# Fitting an antibody to a GIY-YIG domain protein

A tryptophan follows a lysine, an arginine and two leucines along one strand of the target, a GIY-YIG domain-containing protein from Xanthobacteraceae. The binder is an antibody Fv. Nothing here is measured: every structure and outcome is a prediction.

Target: MSDSSELPCPWSAYLVECGDGSLYCGVAIDVERRMRDHATPKGARYVRGHGGVKRLLWSRPFASRGAALRAELRIKALPRRAKLDLAATGAMPGGWPE

Starting design: VH: EVKLEESGGGLVQPGGSMKLSCAASGFTFRFYNMDWVRQSPEKGLEWVAEIKASFMGGAIHYAESVKGRFTVSRDDSKSSVYLQMNSLRAEDTGIYYCSGPVMMYWGQGTLVTVSA VL: QVVLTQSPGIMSASPGEKVTITCSASSSVRNIYWFQQKPGTSPKLWIYSTSNLLSGVPARFRGSGSGTSYSLTISRMEAEDAATYYCQQDDSLPKTFGGGTKLEIK

Numbering runs sequentially along each chain. Residues marked heavy or light belong to the binder, and the rest to the target. Each mutant is compared with the parent sequence, the best design so far.

## 1. Heavy Y32F and light Y48R

Heavy Tyr32 rests on Leu56 and Trp58 and hydrogen-bonds to the Ser59 backbone. Light Tyr48 bonds to Glu17 and Arg55 and touches Leu84. What happens when both change?

Prediction: The mutant comes out far behind, with no reliable binding arrangement. Arginine near Arg55 may be repelled, but the two changes cannot be separated.

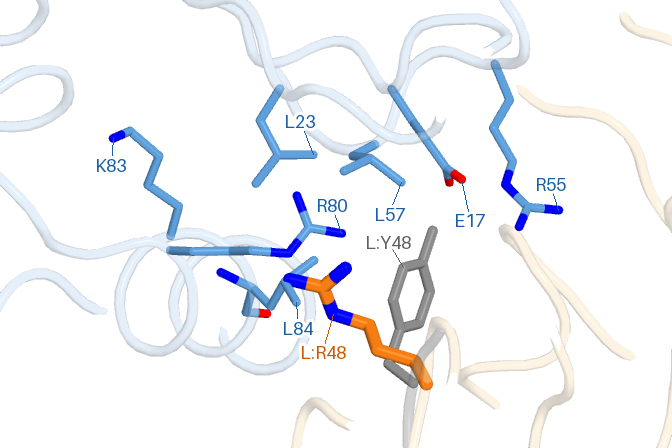
Light Y48R overlaid on the parent's pose near Glu17, Arg55 and Leu84, with the old side chain gray, the new orange and target residues blue. Only one of the repeated predictions is pictured each time, with dashes for its possible hydrogen bonds; only those that persist from model to model count as bonds in the text.

## 2. Light Y48F and N52Y

Light Tyr48 bonds to Glu17 and Arg55, while light Asn52 bonds to Arg80 and touches Leu84. How do phenylalanine and tyrosine fare there?

Prediction: The pair underperforms in silico. Both rings meet Leu84, and light Phe48 reaches Leu57, but those hydrogen bonds disappear. Greasy contact probably cannot replace them.

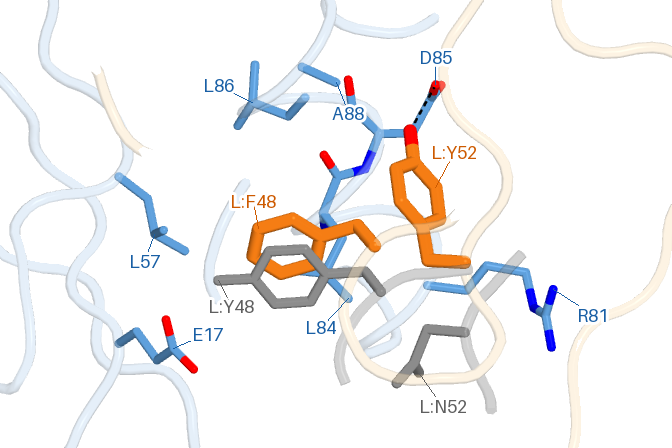
Light Y48F and N52Y near Glu17, Leu57 and Leu84.

## 3. Heavy F55Y

Heavy Phe55, in CDR-H2, lies against Met35 and Leu56. What does adding a hydroxyl do?

Prediction: It is severely damaging, leaving no dependable model of the complex. This nonpolar patch may offer the hydroxyl no partner.

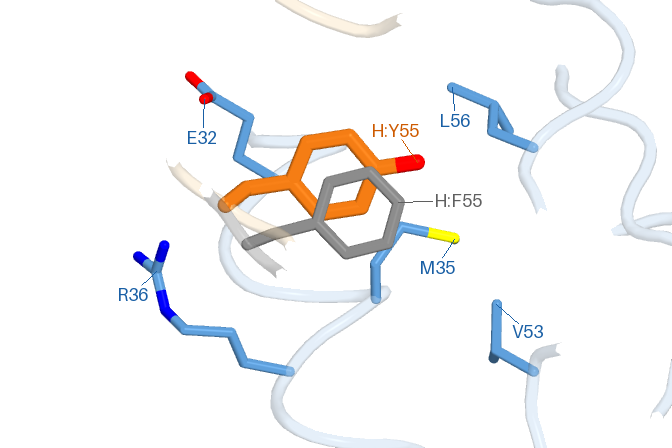
Heavy F55Y overlaid on the parent's pose beside Met35 and Leu56.

## 4. Heavy F31G

Heavy Phe31, in CDR-H1, touches Val31, Glu32, Leu56 and Ser59. What follows from removing its side chain?

Prediction: The mutant is far inferior by the score, and its placement is uncertain. Glycine probably leaves a gap between helix and strand, and may loosen the loop.

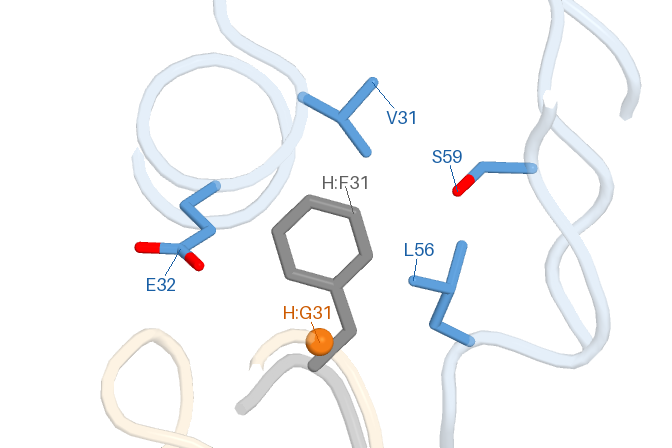
Heavy F31G amid Val31, Glu32, Leu56 and Ser59.

## 5. Light L53P

Light Leu53, in CDR-L2, only grazes Arg81 and Asp85. How does proline compare?

Prediction: Proline comes out ahead, and this mutant becomes the parent. It lies against Arg81 and bonds to it through the backbone, although light Asn52 loses its bond to Arg80. The rigid ring may hold the loop in a useful shape.

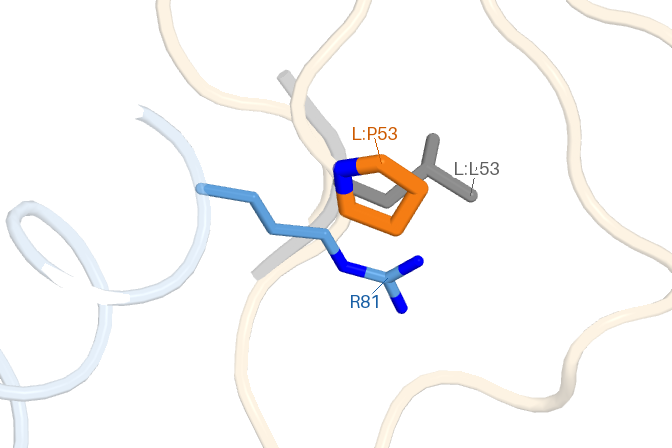
Light L53P beside Arg81.

## 6. Heavy M104W and light L54N

Heavy Met104 covers Ala87 and Ala88, and light Leu54 contacts Leu84. What do a bulkier and a more polar residue bring?

Prediction: Together they underperform. Tryptophan keeps both alanines, but asparagine leaves Leu84, and the bonds from heavy Tyr32 to Ser59 and light Pro53 to Arg81 vanish. Lost hydrophobic contact or crowding could be responsible.

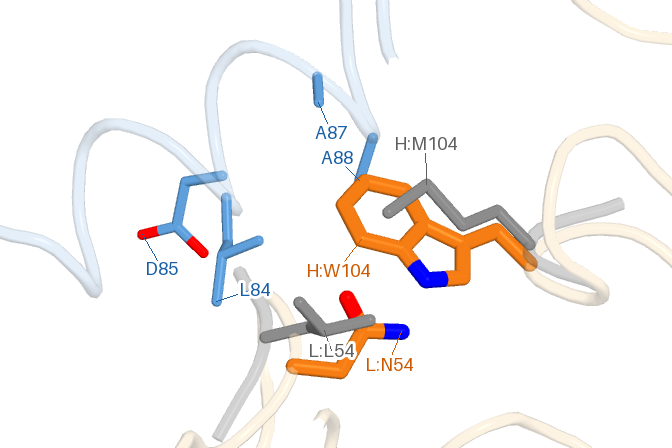
Heavy M104W and light L54N near Leu84, Ala87 and Ala88.

## 7. Heavy Y32W

Heavy Tyr32 now spans Leu56, Leu57 and Trp58 while bonding to the Ser59 backbone. How does a larger ring fare?

Prediction: It falls far behind, and no convincing complex emerges. The indole is probably too bulky for this spot on the strand.

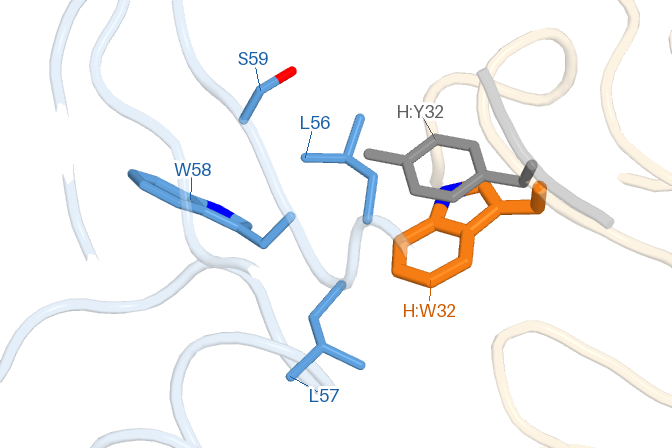
Heavy Y32W beside Leu56, Leu57, Trp58 and Ser59.

## 8. Heavy F55Y

Heavy Phe55 still sits on Met35 and Leu56. What does tyrosine do now that the parent carries light Pro53?

Prediction: It is again severely damaging, with no trustworthy placement. The repeat supports a local cause, plausibly a buried hydroxyl.

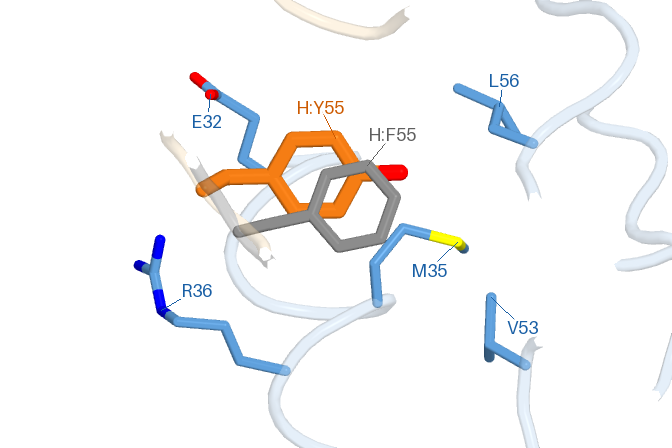
Heavy F55Y overlaid on the parent's pose near Met35, Val53 and Leu56.

## 9. Light P53W

Light Pro53 touches Arg81 and bonds to it through the backbone. What is the effect of tryptophan?

Prediction: The change is tolerated, about level with the parent, which is retained. Tryptophan loses the bond but rests against Arg81, and contact between ring and arginine may compensate.

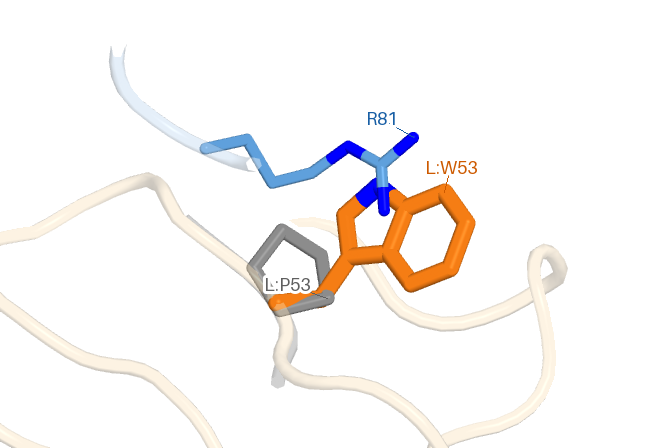
Light P53W beside Arg81.

## 10. Heavy F55W

How does tryptophan compare with heavy Phe55 against Met35 and Leu56?

Prediction: It is inferior by the score. The ring keeps Met35 and reaches Glu32 and Val53 but leaves Leu56, while heavy Tyr32 loses Leu57. The larger ring seems to fit less snugly.

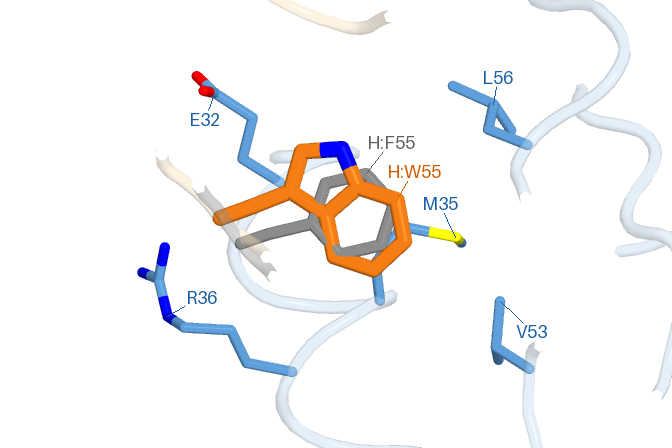
Heavy F55W among Glu32, Met35, Val53 and Leu56.

## 11. Heavy F31L and Y32F

Heavy Phe31 contacts Val31, Glu32 and Leu56. Heavy Tyr32 lines Leu56 through Trp58 and bonds to Ser59. What happens when both shrink?

Prediction: The mutant roughly ties, and the parent stays. Both residues keep their packing, and new contacts from heavy Ser54 and Phe55 to Arg36 may offset losses that include the Ser59 bond. This points to light Y48R as the likelier problem in the first mutant.

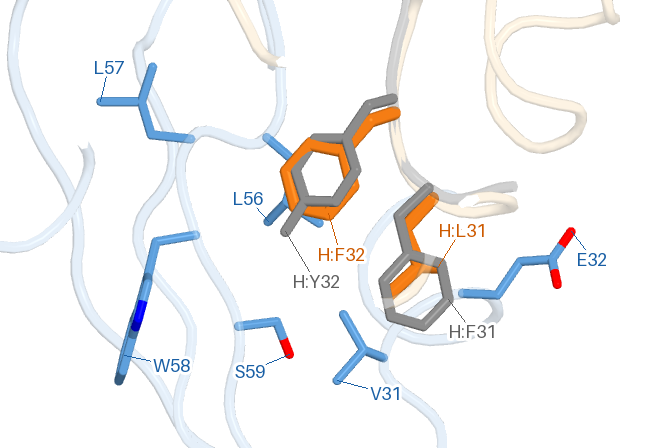
Heavy F31L and Y32F against Val31, Glu32, Leu56 and Trp58.

## 12. Heavy Y105E

Heavy Tyr105, in CDR-H3, hydrogen-bonds to the Ala88 backbone. How does glutamate do?

Prediction: It underperforms badly. Glutamate scarcely reaches Ala88, and CDR-H1 loses contacts with Val31, Glu32 and Trp58. A carboxylate cannot donate a hydrogen bond to a backbone carbonyl, which may explain the result.

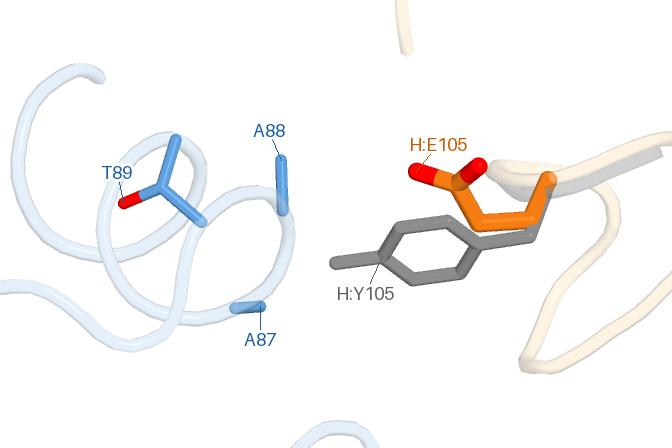
Heavy Y105E near Ala87, Ala88 and Thr89.

## 13. Heavy Y32L

Heavy Tyr32 lays its ring along Leu56 through Trp58 and bonds to Ser59. What if leucine stands in?

Prediction: The mutant comes out far behind. Leucine makes no lasting target contact, the binder shifts, and light Tyr48 loses its bond to Arg55. Hydrophobicity alone seems insufficient without the flat ring.

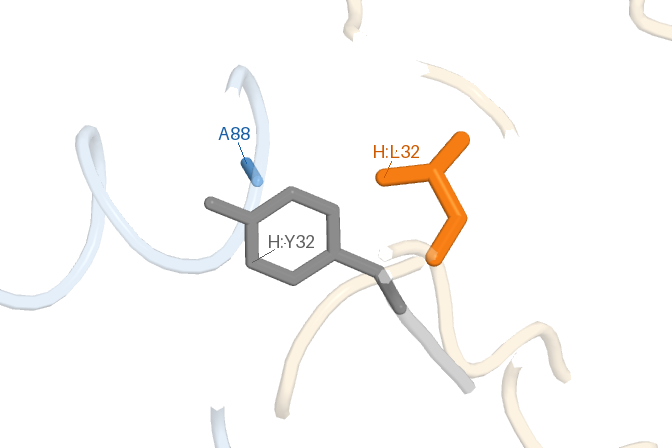
Heavy Y32L, with the parent overlaid on the mutant's pose and Ala88 drawn.

## 14. Heavy M56L and light P53L

Heavy Met56 touches Lys54, and light Pro53 touches and bonds to Arg81. How do two leucines compare?

Prediction: They are far inferior by the score. Heavy Leu56 moves to Val53, light Leu53 touches Arg81 without bonding, and light Tyr33 and Tyr48 both lose their bonds to Arg55. That disruption may be decisive, though neither change clearly explains it.

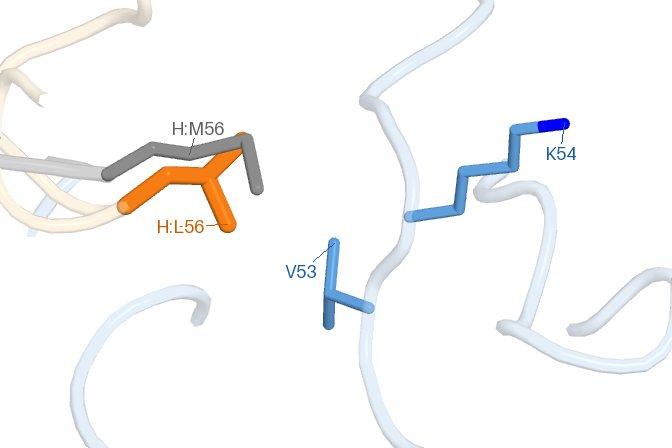
Heavy M56L near Val53 and Lys54.

## 15. Heavy M104L and light P53Q

Heavy Met104 covers Ala87 and Ala88, while light Pro53 engages Arg81. What do leucine and glutamine do?

Prediction: The combination is highly damaging. Leucine keeps only Ala88, glutamine merely brushes Arg81, and the bonds from heavy Tyr32 to Ser59 and light Tyr48 to Arg55 disappear. Thinner contact at either position could be the cause.

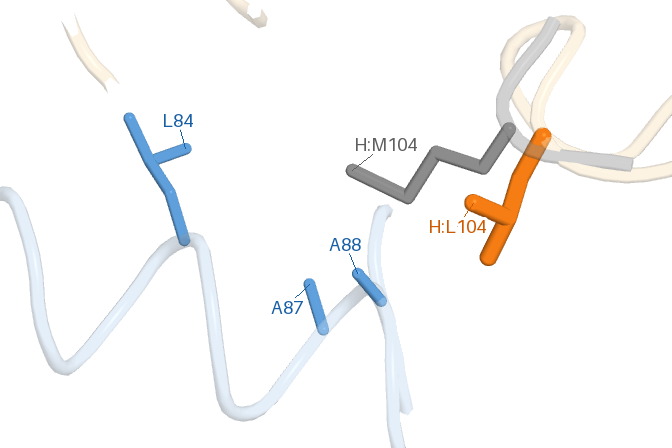
Heavy M104L near Leu84, Ala87 and Ala88.

## 16. Heavy Y32D and light R30L

Heavy Tyr32 lines Leu56 through Trp58, and light Arg30 bonds to the Gly19 backbone. What follows from aspartate and leucine?

Prediction: The mutant trails by a wide margin, without a credible binding arrangement. A short, charged residue probably suits the hydrophobic strand poorly, though losing light Arg30 may contribute.

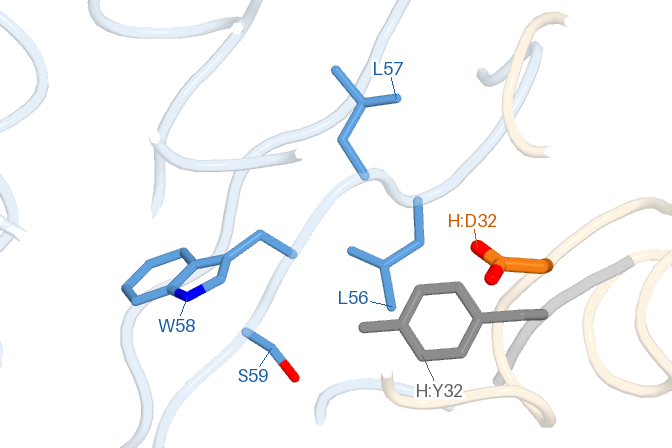
Heavy Y32D beside Leu56, Leu57, Trp58 and Ser59.

## 17. Heavy M104F and light P53L

Heavy Met104 rests on Ala87 and Ala88, and light Pro53 on Arg81. How do phenylalanine and the original leucine fare?

Prediction: The mutant outperforms the parent in silico and replaces it. Phenylalanine covers both alanines, and light Leu53 keeps the backbone bond to Arg81. Only heavy M104F now differs from the start, so it earns the credit. Its flat ring probably fits well over the small alanines.

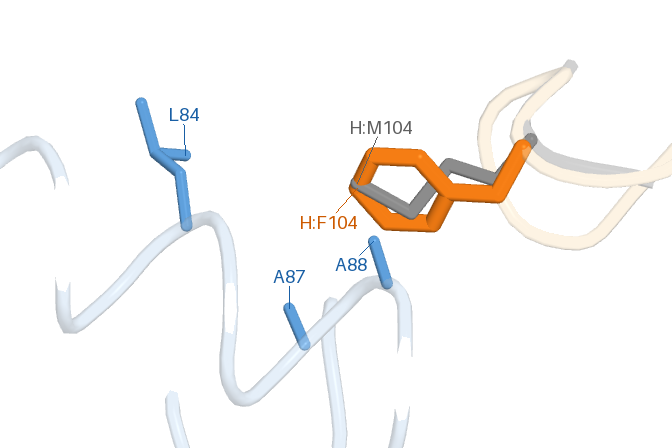
Heavy M104F near Leu84, Ala87 and Ala88.

## 18. Heavy V102A

Heavy Val102, in CDR-H3, contacts Arg55 and Leu57. What does trimming it do?

Prediction: The change is advantageous and is kept. Alanine retains Arg55 and gives up Leu57, while heavy Tyr32 gains a second hydrogen bond to Ser59. The smaller side chain may let the loops settle closer to the strand.

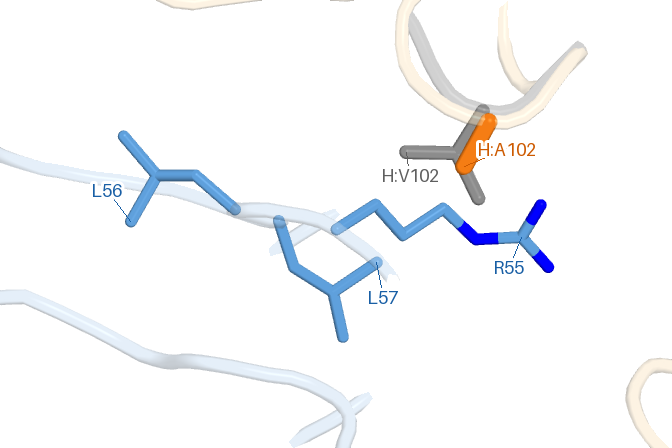
Heavy V102A beside Arg55, Leu56 and Leu57.

## What the target wants

The best design carries heavy V102A and M104F. It comes out far ahead of the start in the prediction, with a confidently modelled interface.

Final design: VH: EVKLEESGGGLVQPGGSMKLSCAASGFTFRFYNMDWVRQSPEKGLEWVAEIKASFMGGAIHYAESVKGRFTVSRDDSKSSVYLQMNSLRAEDTGIYYCSGPAMFYWGQGTLVTVSA VL: QVVLTQSPGIMSASPGEKVTITCSASSSVRNIYWFQQKPGTSPKLWIYSTSNLLSGVPARFRGSGSGTSYSLTISRMEAEDAATYYCQQDDSLPKTFGGGTKLEIK

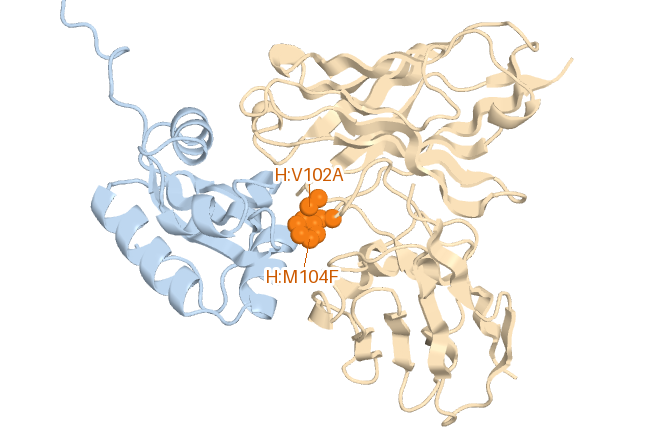
The final complex, with the target pale blue, the binder pale orange and side chains differing from the start as orange spheres.

The predictions favor hydrophobic cover around Leu56: phenylalanine or possibly leucine at heavy 31, a tyrosine-sized aromatic ring at heavy 32, and phenylalanine at heavy 55. In CDR-H3 they favor a small residue at heavy 102, phenylalanine at heavy 104 over the alanines, and heavy Tyr105 bonding to Ala88.

The charged patch of Glu17, Lys54 and Arg55 appears to want polar partners, supplied by light Tyr33, Tyr48 and Asp90. Light 53 is more permissive, though its backbone bond to Arg81 accompanies both improvements involving that position.

The models argue against glycine at heavy 31, tryptophan or nonaromatic residues at heavy 32, tyrosine or tryptophan at heavy 55, glutamate at heavy 105, and changes that break light Tyr48's hydrogen bonds.